# Mutating a minibinder against a thioredoxin-like fold protein

The target is a thioredoxin-like fold domain-containing protein from unclassified Alphaproteobacteria.

Target sequence: MSKVAWLFVFWVGVLAAMPPTDAARDLQTSAAPGPSLQLIVLEVDGCIYCDVFRRRLLAAYQSSKQGKRAPIRFVNINDPALGDLGLTQPVGIVPTFIMLENNQEIGRIPGLMGHQDFFRAIDYMLIGH

Starting binder sequence: MYIKISKEDYEKVKDYIEVKVDENGNYYVNLAELIERSKKLSPEERKEYDKLRERIIDRFFNQ

This is the structural model for those sequences.
Amino acid sequence: MSKVAWLFVFWVGVLAAMPPTDAARDLQTSAAPGPSLQLIVLEVDGCIYCDVFRRRLLAAYQSSKQGKRAPIRFVNINDPALGDLGLTQPVGIVPTFIMLENNQEIGRIPGLMGHQDFFRAIDYMLIGH
Amino acid sequence: MYIKISKEDYEKVKDYIEVKVDENGNYYVNLAELIERSKKLSPEERKEYDKLRERIIDRFFNQ
Repeated sequence: MSKVAWLFVFWVGVLAAMPPTDAARDLQTSAAPGPSLQLIVLEVDGCIYCDVFRRRLLAAYQSSKQGKRAPIRFVNINDPALGDLGLTQPVGIVPTFIMLENNQEIGRIPGLMGHQDFFRAIDYMLIGH
Repeated sequence: MYIKISKEDYEKVKDYIEVKVDENGNYYVNLAELIERSKKLSPEERKEYDKLRERIIDRFFNQ
């Protein structure tokens, strides 16, 4: 009877010492890719061609190997955070698709394209990455 | 933007929207006009037109 009670007390003491570390491990498993690729889509409210992209190409991109390597994110062209991106030139048309590597522009697609041309342009931008 | 359409699609859509023809006989429609025209049609016309619109857009994106 007393042997089991002694082991039980020892086990409880060890558990109480560990809980804070699990939260830090979860933050570390934000295995955010070191060399992060992302595809930025610049848009405005009421953009007809941005809506076409969302309806026709977005799901295909998100399910593709390219979309998994470079997750897509929509950014309004009027968002102040746009200035924090490493864009190489002004955006003159929406939608514009900008490939970022570590927050630096490595290529862009100005305007809406069909499925084959879009993925071909994405693949071209990713050469050597 | 303008998108190229087939002669078959031209024959069906020309009664609803302007179609441009180049010197080589290729047919083009403005994509924004193609999308927005639906809002200006009667419910009866919209049913037929919306099917045609979606087919035209599908053909453009599946190239």

All structures and effects on binding described here are a model's predictions, not measurements.

## Ile57 to Asp, Phe60 to Tyr, Phe61 to His

These mutations lie in the binder's third helix. Ile57 packs against target Arg56, and Phe60 against target Met113 and Gly114. Phe61 contacts target Val52, Arg56, Leu57 and Leu112 through Gly114, and its backbone hydrogen-bonds to target His115.

As a result of the mutations, much predicted affinity is lost. The model cannot place the variant reliably. A smaller, polar histidine may suit Phe61's largely hydrophobic site poorly, though the mutations cannot be judged separately.

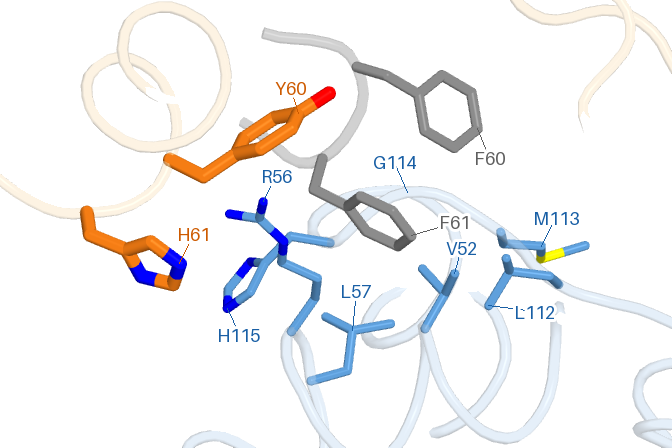
Phe61 to His and Phe60 to Tyr, overlaid on the earlier pose near target Val52, Arg56 and Met113, with old side chains gray, new ones orange and target residues blue. Dashes in these pictures mark polar contacts in a single prediction; the description keeps to bonds found in a majority of the models.

## Ile57 to Glu, Phe60 to Tyr

From the same starting design, binder Ile57, against target Arg56, becomes glutamate, and Phe60, against target Met113 and Gly114, becomes tyrosine.

One would expect this variant to bind much more tightly, and it becomes the working design. Glu57 forms salt bridges with target Arg55 and Arg56 while still packing against Arg56. Tyr60 touches Gly114, binder Leu31 gains contact with target Val52, and Phe61 loses its backbone hydrogen bond. Charge pairing probably drives the gain, although tyrosine may contribute.

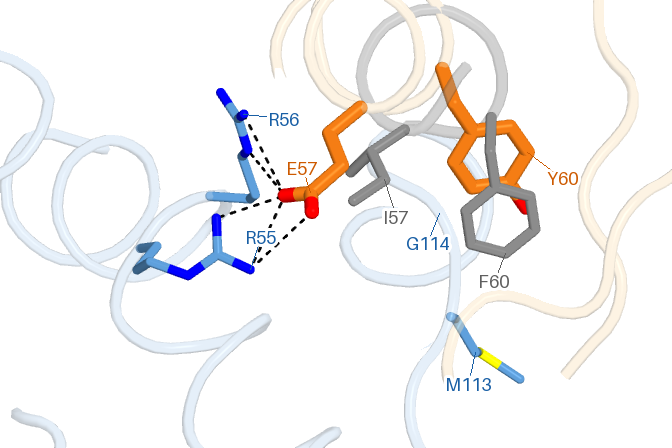
Ile57 to Glu and Phe60 to Tyr beside target Arg55, Arg56, Met113 and Gly114.

## Arg53 to Lys, Phe61 to Leu, Gln63 to Val

Binder Arg53 sits near the like-charged target Arg55, Phe61 occupies its hydrophobic site, and terminal Gln63 grazes target Gln116.

Swap in lysine, leucine and valine, and the predicted binding is much weaker. Lys53 retains the charge conflict, and Val63 packs against target His115. Leu61 regains the backbone hydrogen bond but loses target Val52, Leu57 and Gly114, and binder residues 31, 57 and 60 also lose packing. Leucine probably cannot fill the ring's space.

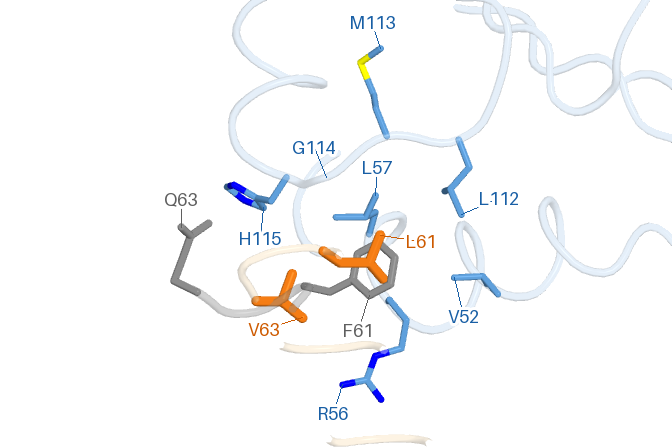
Phe61 to Leu and Gln63 to Val near target Val52, Leu57, Leu112 and His115.

## Glu36 to Asp, Tyr60 to Asn, Gln63 to Leu

Glu36, in the binder's second helix, packs against target Ile48. Tyr60 rests on target Gly114, and Gln63 brushes target Gln116.

Aspartate, asparagine and leucine at these positions are predicted to reduce affinity sharply. No reliable bound arrangement emerges. Asp and Asn offer less packing surface than the residues they replace and favor helices less, which may explain the loss.

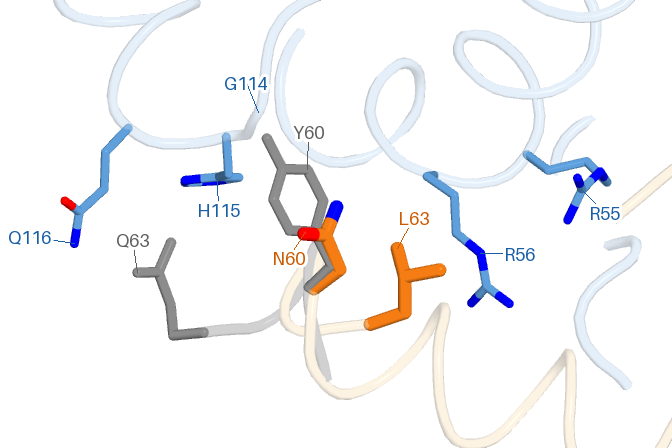
Gln63 to Leu and Tyr60 to Asn, overlaid on the earlier pose near target Gly114, His115 and Gln116.

## Leu31 to Phe, Arg53 to Met, Glu57 to Val

Leu31, in the binder's second helix, packs against target Tyr49 and Val52. Arg53 lies near target Arg55, and Glu57 pairs with both Arg55 and Arg56.

The change to phenylalanine, methionine and valine badly hurts predicted binding, leaving the binder's position uncertain. Methionine removes a like charge, but valine cannot form salt bridges, and the bulkier Phe31 may also interfere.

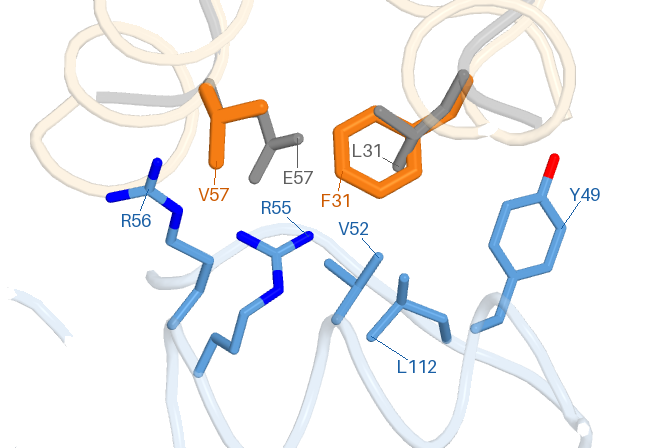
Leu31 to Phe and Glu57 to Val, overlaid on the earlier pose near target Tyr49, Val52, Arg55 and Arg56.

## Leu31 to Phe, Ala32 to Glu, Glu57 to Arg

Binder Leu31 touches target Tyr49 and Val52, while Ala32 packs against target Ile48 and Tyr49 and hydrogen-bonds to Tyr49 through its backbone. Glu57 pairs with the target arginines.

The computed verdict on this variant is strongly detrimental, with no dependable model of the complex. Arg57 would face like charges, and Glu32 would push a charge toward hydrophobic surface. Any of the mutations could be responsible.

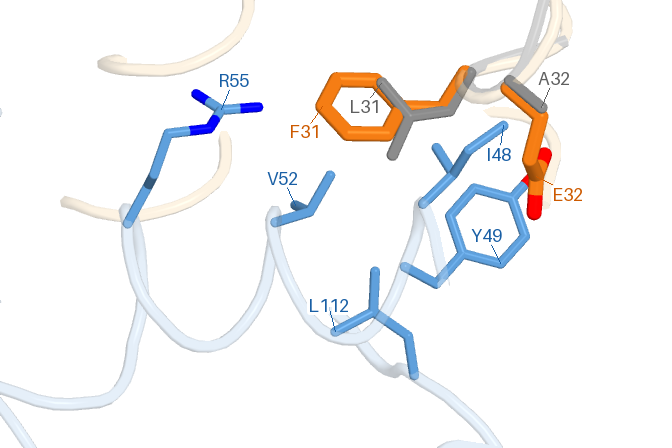
Leu31 to Phe and Ala32 to Glu, overlaid on the earlier pose near target Ile48, Tyr49 and Val52.

## Ser42 to Pro, Asp58 to Phe

Binder Ser42 lies in a loop with no lasting target contact, whereas Asp58, in the third helix, forms a salt bridge with target Arg56.

With proline and phenylalanine in their places, predicted affinity is essentially neither gained nor lost, and the working design stays. Pro42 remains off the interface, Phe58 only grazes Arg56, and binder Ala32 loses contact with target Ile48. The salt bridge seems dispensable, perhaps because binder Glu54 and Glu57 already engage Arg56.

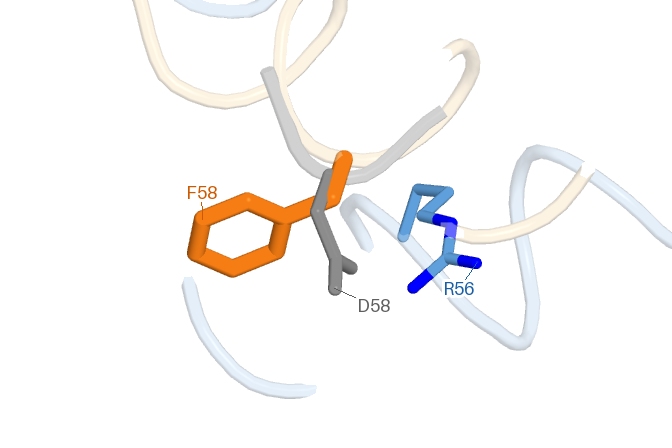
Asp58 to Phe beside target Arg56.

## Leu31 to Phe, Glu57 to Trp, Phe61 to Gln

Binder Leu31 packs against target Tyr49 and Val52, Glu57 pairs with target Arg55 and Arg56, and Phe61 spans the site from target Val52 to Leu112.

One would expect the variant carrying Phe31, Trp57 and Gln61 to bind far more weakly. The model finds no convincing way to dock it. Losing both the acid and the ring at position 61 plausibly undermines the third helix's hold.

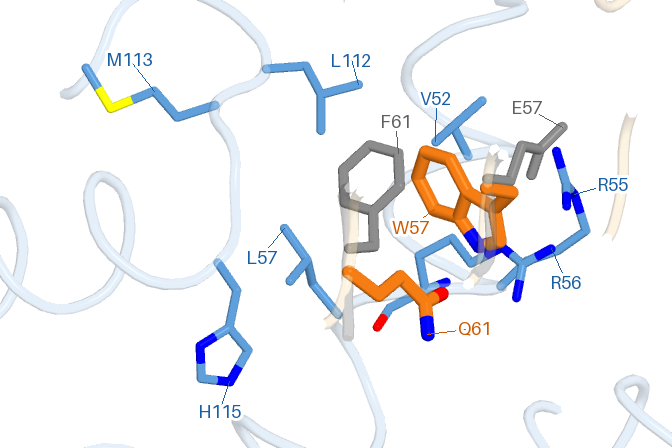
Phe61 to Gln and Glu57 to Trp, overlaid on the earlier pose near target Val52, Arg55, Arg56 and Leu112.

## Glu36 to Leu, Glu54 to Asp, Asp58 to Phe

Binder Glu36 packs against target Ile48. Glu54 and Asp58 form salt bridges with target Arg56, to which Glu54 also makes a backbone hydrogen bond.

Swap in leucine, aspartate and phenylalanine, and the result is a stronger predicted binder, the new working design. Leu36 still touches Ile48, Asp54 keeps both interactions, and Phe58 skims Arg56. Binder Ala32 again loses Ile48. Since Phe58 made little difference alongside Pro42, the gain probably comes from leucine's hydrophobic match to Ile48, the shorter acid at 54, or both.

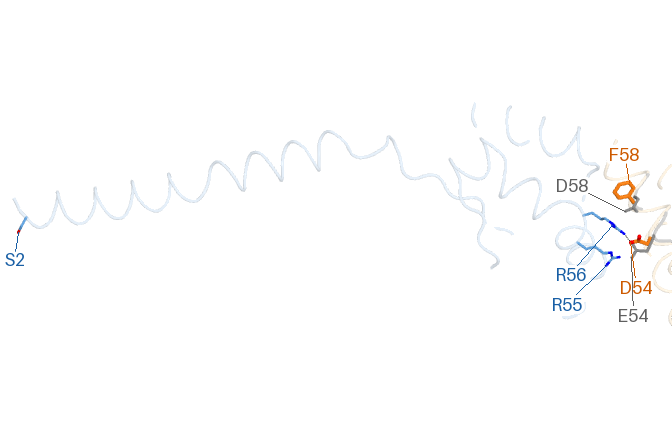
Glu54 to Asp and Asp58 to Phe near target Arg55 and Arg56.

## Glu8 to Lys, Arg53 to Lys, Asp54 to Glu

Glu8, in the binder's first helix, makes no steady target contact. Arg53 lies near target Arg55 and Arg56, and Asp54 binds Arg56.

The two lysines and the restored glutamate are predicted to reduce affinity. Neither lysine engages the target, and Glu54 keeps the salt bridge but lacks the backbone hydrogen bond. This hints that aspartate fits better, although Lys8 also makes the binder more positive against a basic site.

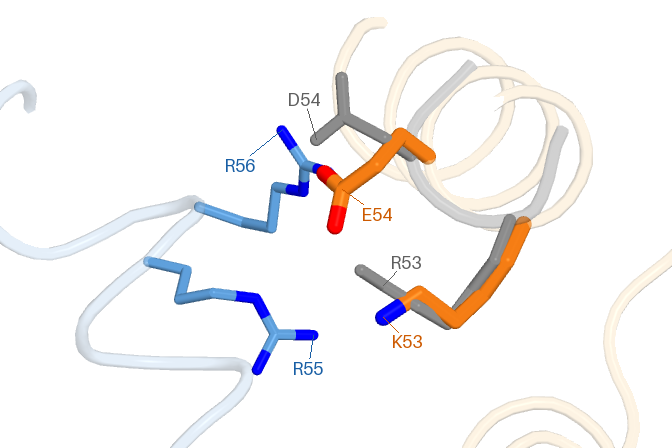
Asp54 to Glu and Arg53 to Lys beside target Arg55 and Arg56.

## Ile35 to Val, Asp54 to Gln

Ile35, in the binder's second helix, packs against target Ile48, while Asp54 pairs with target Arg56.

The change to valine and glutamine greatly hurts predicted binding, and the variant has no well-defined placement. Trimming a hydrophobic side chain and neutralizing an acid may loosen both contacting helices at once.

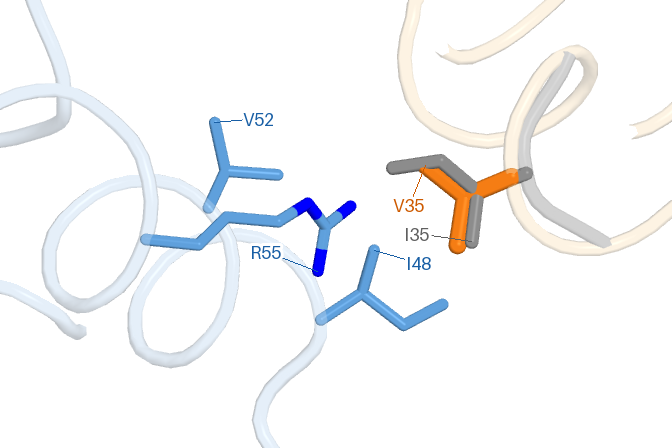
Ile35 to Val, overlaid on the earlier pose near target Ile48, Val52 and Arg55.

## Asn30 to Asp, Phe58 to Met

Asn30, on a binder strand, lightly touches target Tyr49, and Phe58 lightly touches target Arg56.

The computed verdict on aspartate and methionine here is inconsequential, so neither is kept. Both contacts remain marginal, suggesting that these positions lie at a tolerant rim of the interface.

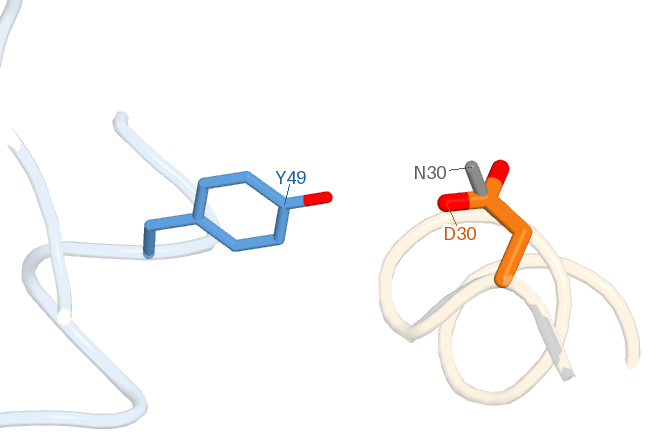
Asn30 to Asp beside target Tyr49.

## Ser42 to Pro, Arg59 to Asp, Asn62 to Ser

Binder Ser42 sits in a loop, and Arg59 and Asn62 in the third helix. None has a persistent target contact.

As a result of introducing proline, aspartate and serine, predicted affinity is gained, and this variant becomes the working design. The new residues also stay clear of the target, so contacts do not explain the gain. Replacing a positive charge with a negative one might help at a distance from the target arginines.

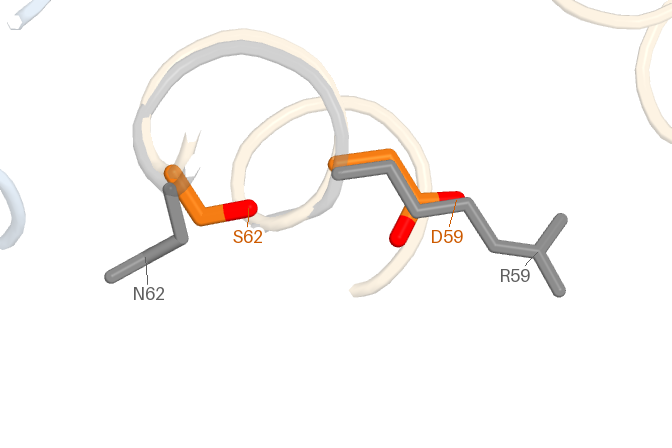
Asn62 to Ser and Arg59 to Asp, with no target residue close enough to be drawn.

## Glu57 to Gln, Phe61 to Trp

Binder Glu57 bridges target Arg55 and Arg56, and Phe61 packs against target Val52, Arg56, Leu57, Leu112 and Gly114.

One would expect the variant with glutamine and tryptophan to bind much more weakly. Its position on the target is unresolved. Although both mutations look conservative, glutamine lacks the charge, and tryptophan may be too large.

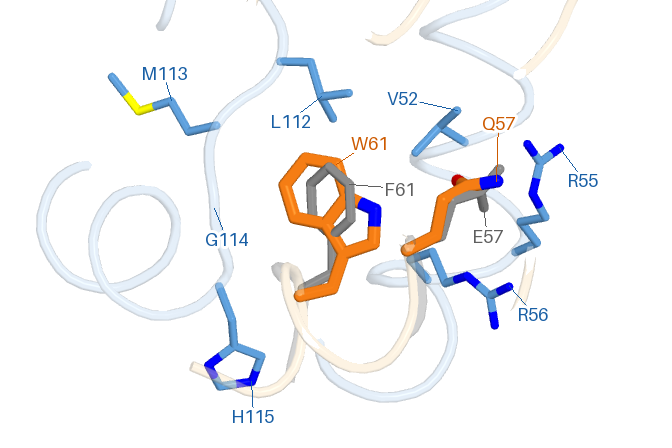
Phe61 to Trp and Glu57 to Gln, overlaid on the earlier pose near target Val52, Arg55, Arg56 and Leu112.

## Glu57 to Ile, Phe58 to Asp, Asp59 to Glu

Binder Glu57 pairs with target Arg55 and Arg56, Phe58 brushes Arg56, and Asp59 has no steady contact.

Swap in the original Ile57 and Asp58, along with Glu59, and predicted binding is weaker. Ile57 only packs against Arg56, Asp58 recovers its salt bridge, and Glu59 stays off the interface. Binder Asp54 loses its backbone hydrogen bond. An acid at 58 apparently cannot replace one at 57, which reaches both arginines.

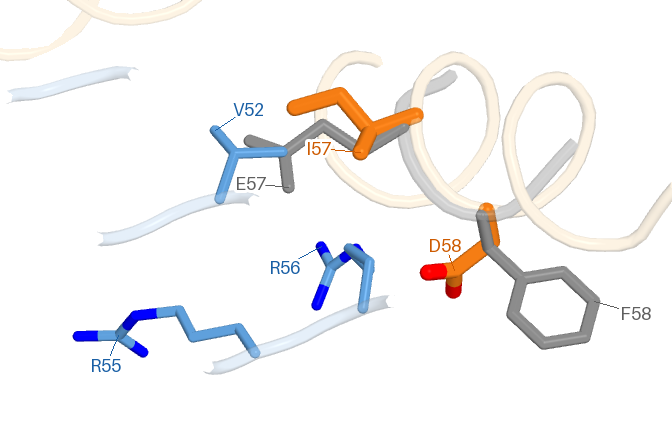
Glu57 to Ile and Phe58 to Asp near target Val52, Arg55 and Arg56.

## Leu31 to Ala, Asp54 to Ser, Phe58 to His

Binder Leu31 packs against target Tyr49 and Val52, Asp54 binds target Arg56, and Phe58 grazes that arginine.

Alanine, serine and histidine together are predicted to reduce affinity severely, and no trustworthy complex results. Since position 58 has tolerated varied residues, lost packing at 31 and lost charge at 54 are the likelier causes.

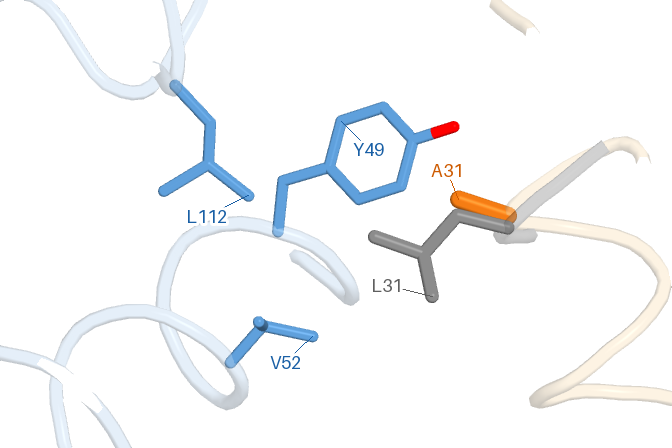
Leu31 to Ala, overlaid on the earlier pose near target Tyr49, Val52 and Leu112.

## Leu31 to Phe, Gln63 to Glu

Binder Leu31 rests on target Tyr49 and Val52, while Gln63 barely reaches target His115 and Gln116.

The change to phenylalanine and glutamate substantially hurts predicted binding. Yet Phe31 adds contact with target Leu112, and Glu63 makes a backbone hydrogen bond with Gln116. Binder Asp54 loses its backbone hydrogen bond, so the ring may shift the binder unfavorably, though Glu63 cannot be excluded. Added contacts need not mean a better fit.

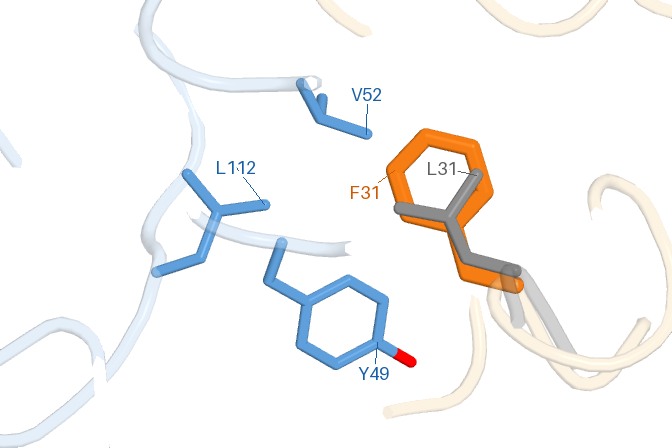
Leu31 to Phe beside target Tyr49, Val52 and Leu112.

## What the predictions favor

The best design carries Glu36 to Leu, Ser42 to Pro, Glu54 to Asp, Ile57 to Glu, Asp58 to Phe, Arg59 to Asp, Phe60 to Tyr and Asn62 to Ser. It is predicted to bind far better than the starting design, with a confidently modelled interface.

Final binder sequence: MYIKISKEDYEKVKDYIEVKVDENGNYYVNLAELILRSKKLPPEERKEYDKLRDRIEFDYFSQ

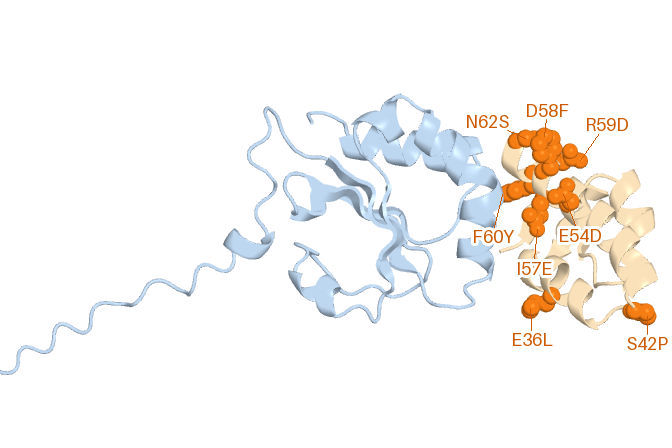
The final complex, with the target pale blue, the binder pale orange and side chains that differ from the start as orange spheres.

The predictions favor hydrophobic side chains of matching size. Binder Phe61 covers the site around target Val52, Leu57 and Leu112. Leu31 meets target Tyr49 and Val52, Ile35 and Leu36 meet target Ile48, and Met1 and Ala32 both pack against and hydrogen-bond to Tyr49.

Opposite target Arg55 and Arg56, they favor acids: glutamate at binder position 57, and an acid, probably aspartate, at 54. Binder positions 30 and 58 appear more forgiving.

Because mutations always come in groups here, the warnings are inferences. Avoid removing either acid or placing a positive charge at 57, and avoid replacing Leu31 or Phe61: every variant that substitutes larger, smaller or more polar residues at those hydrophobic positions is predicted to bind far more weakly.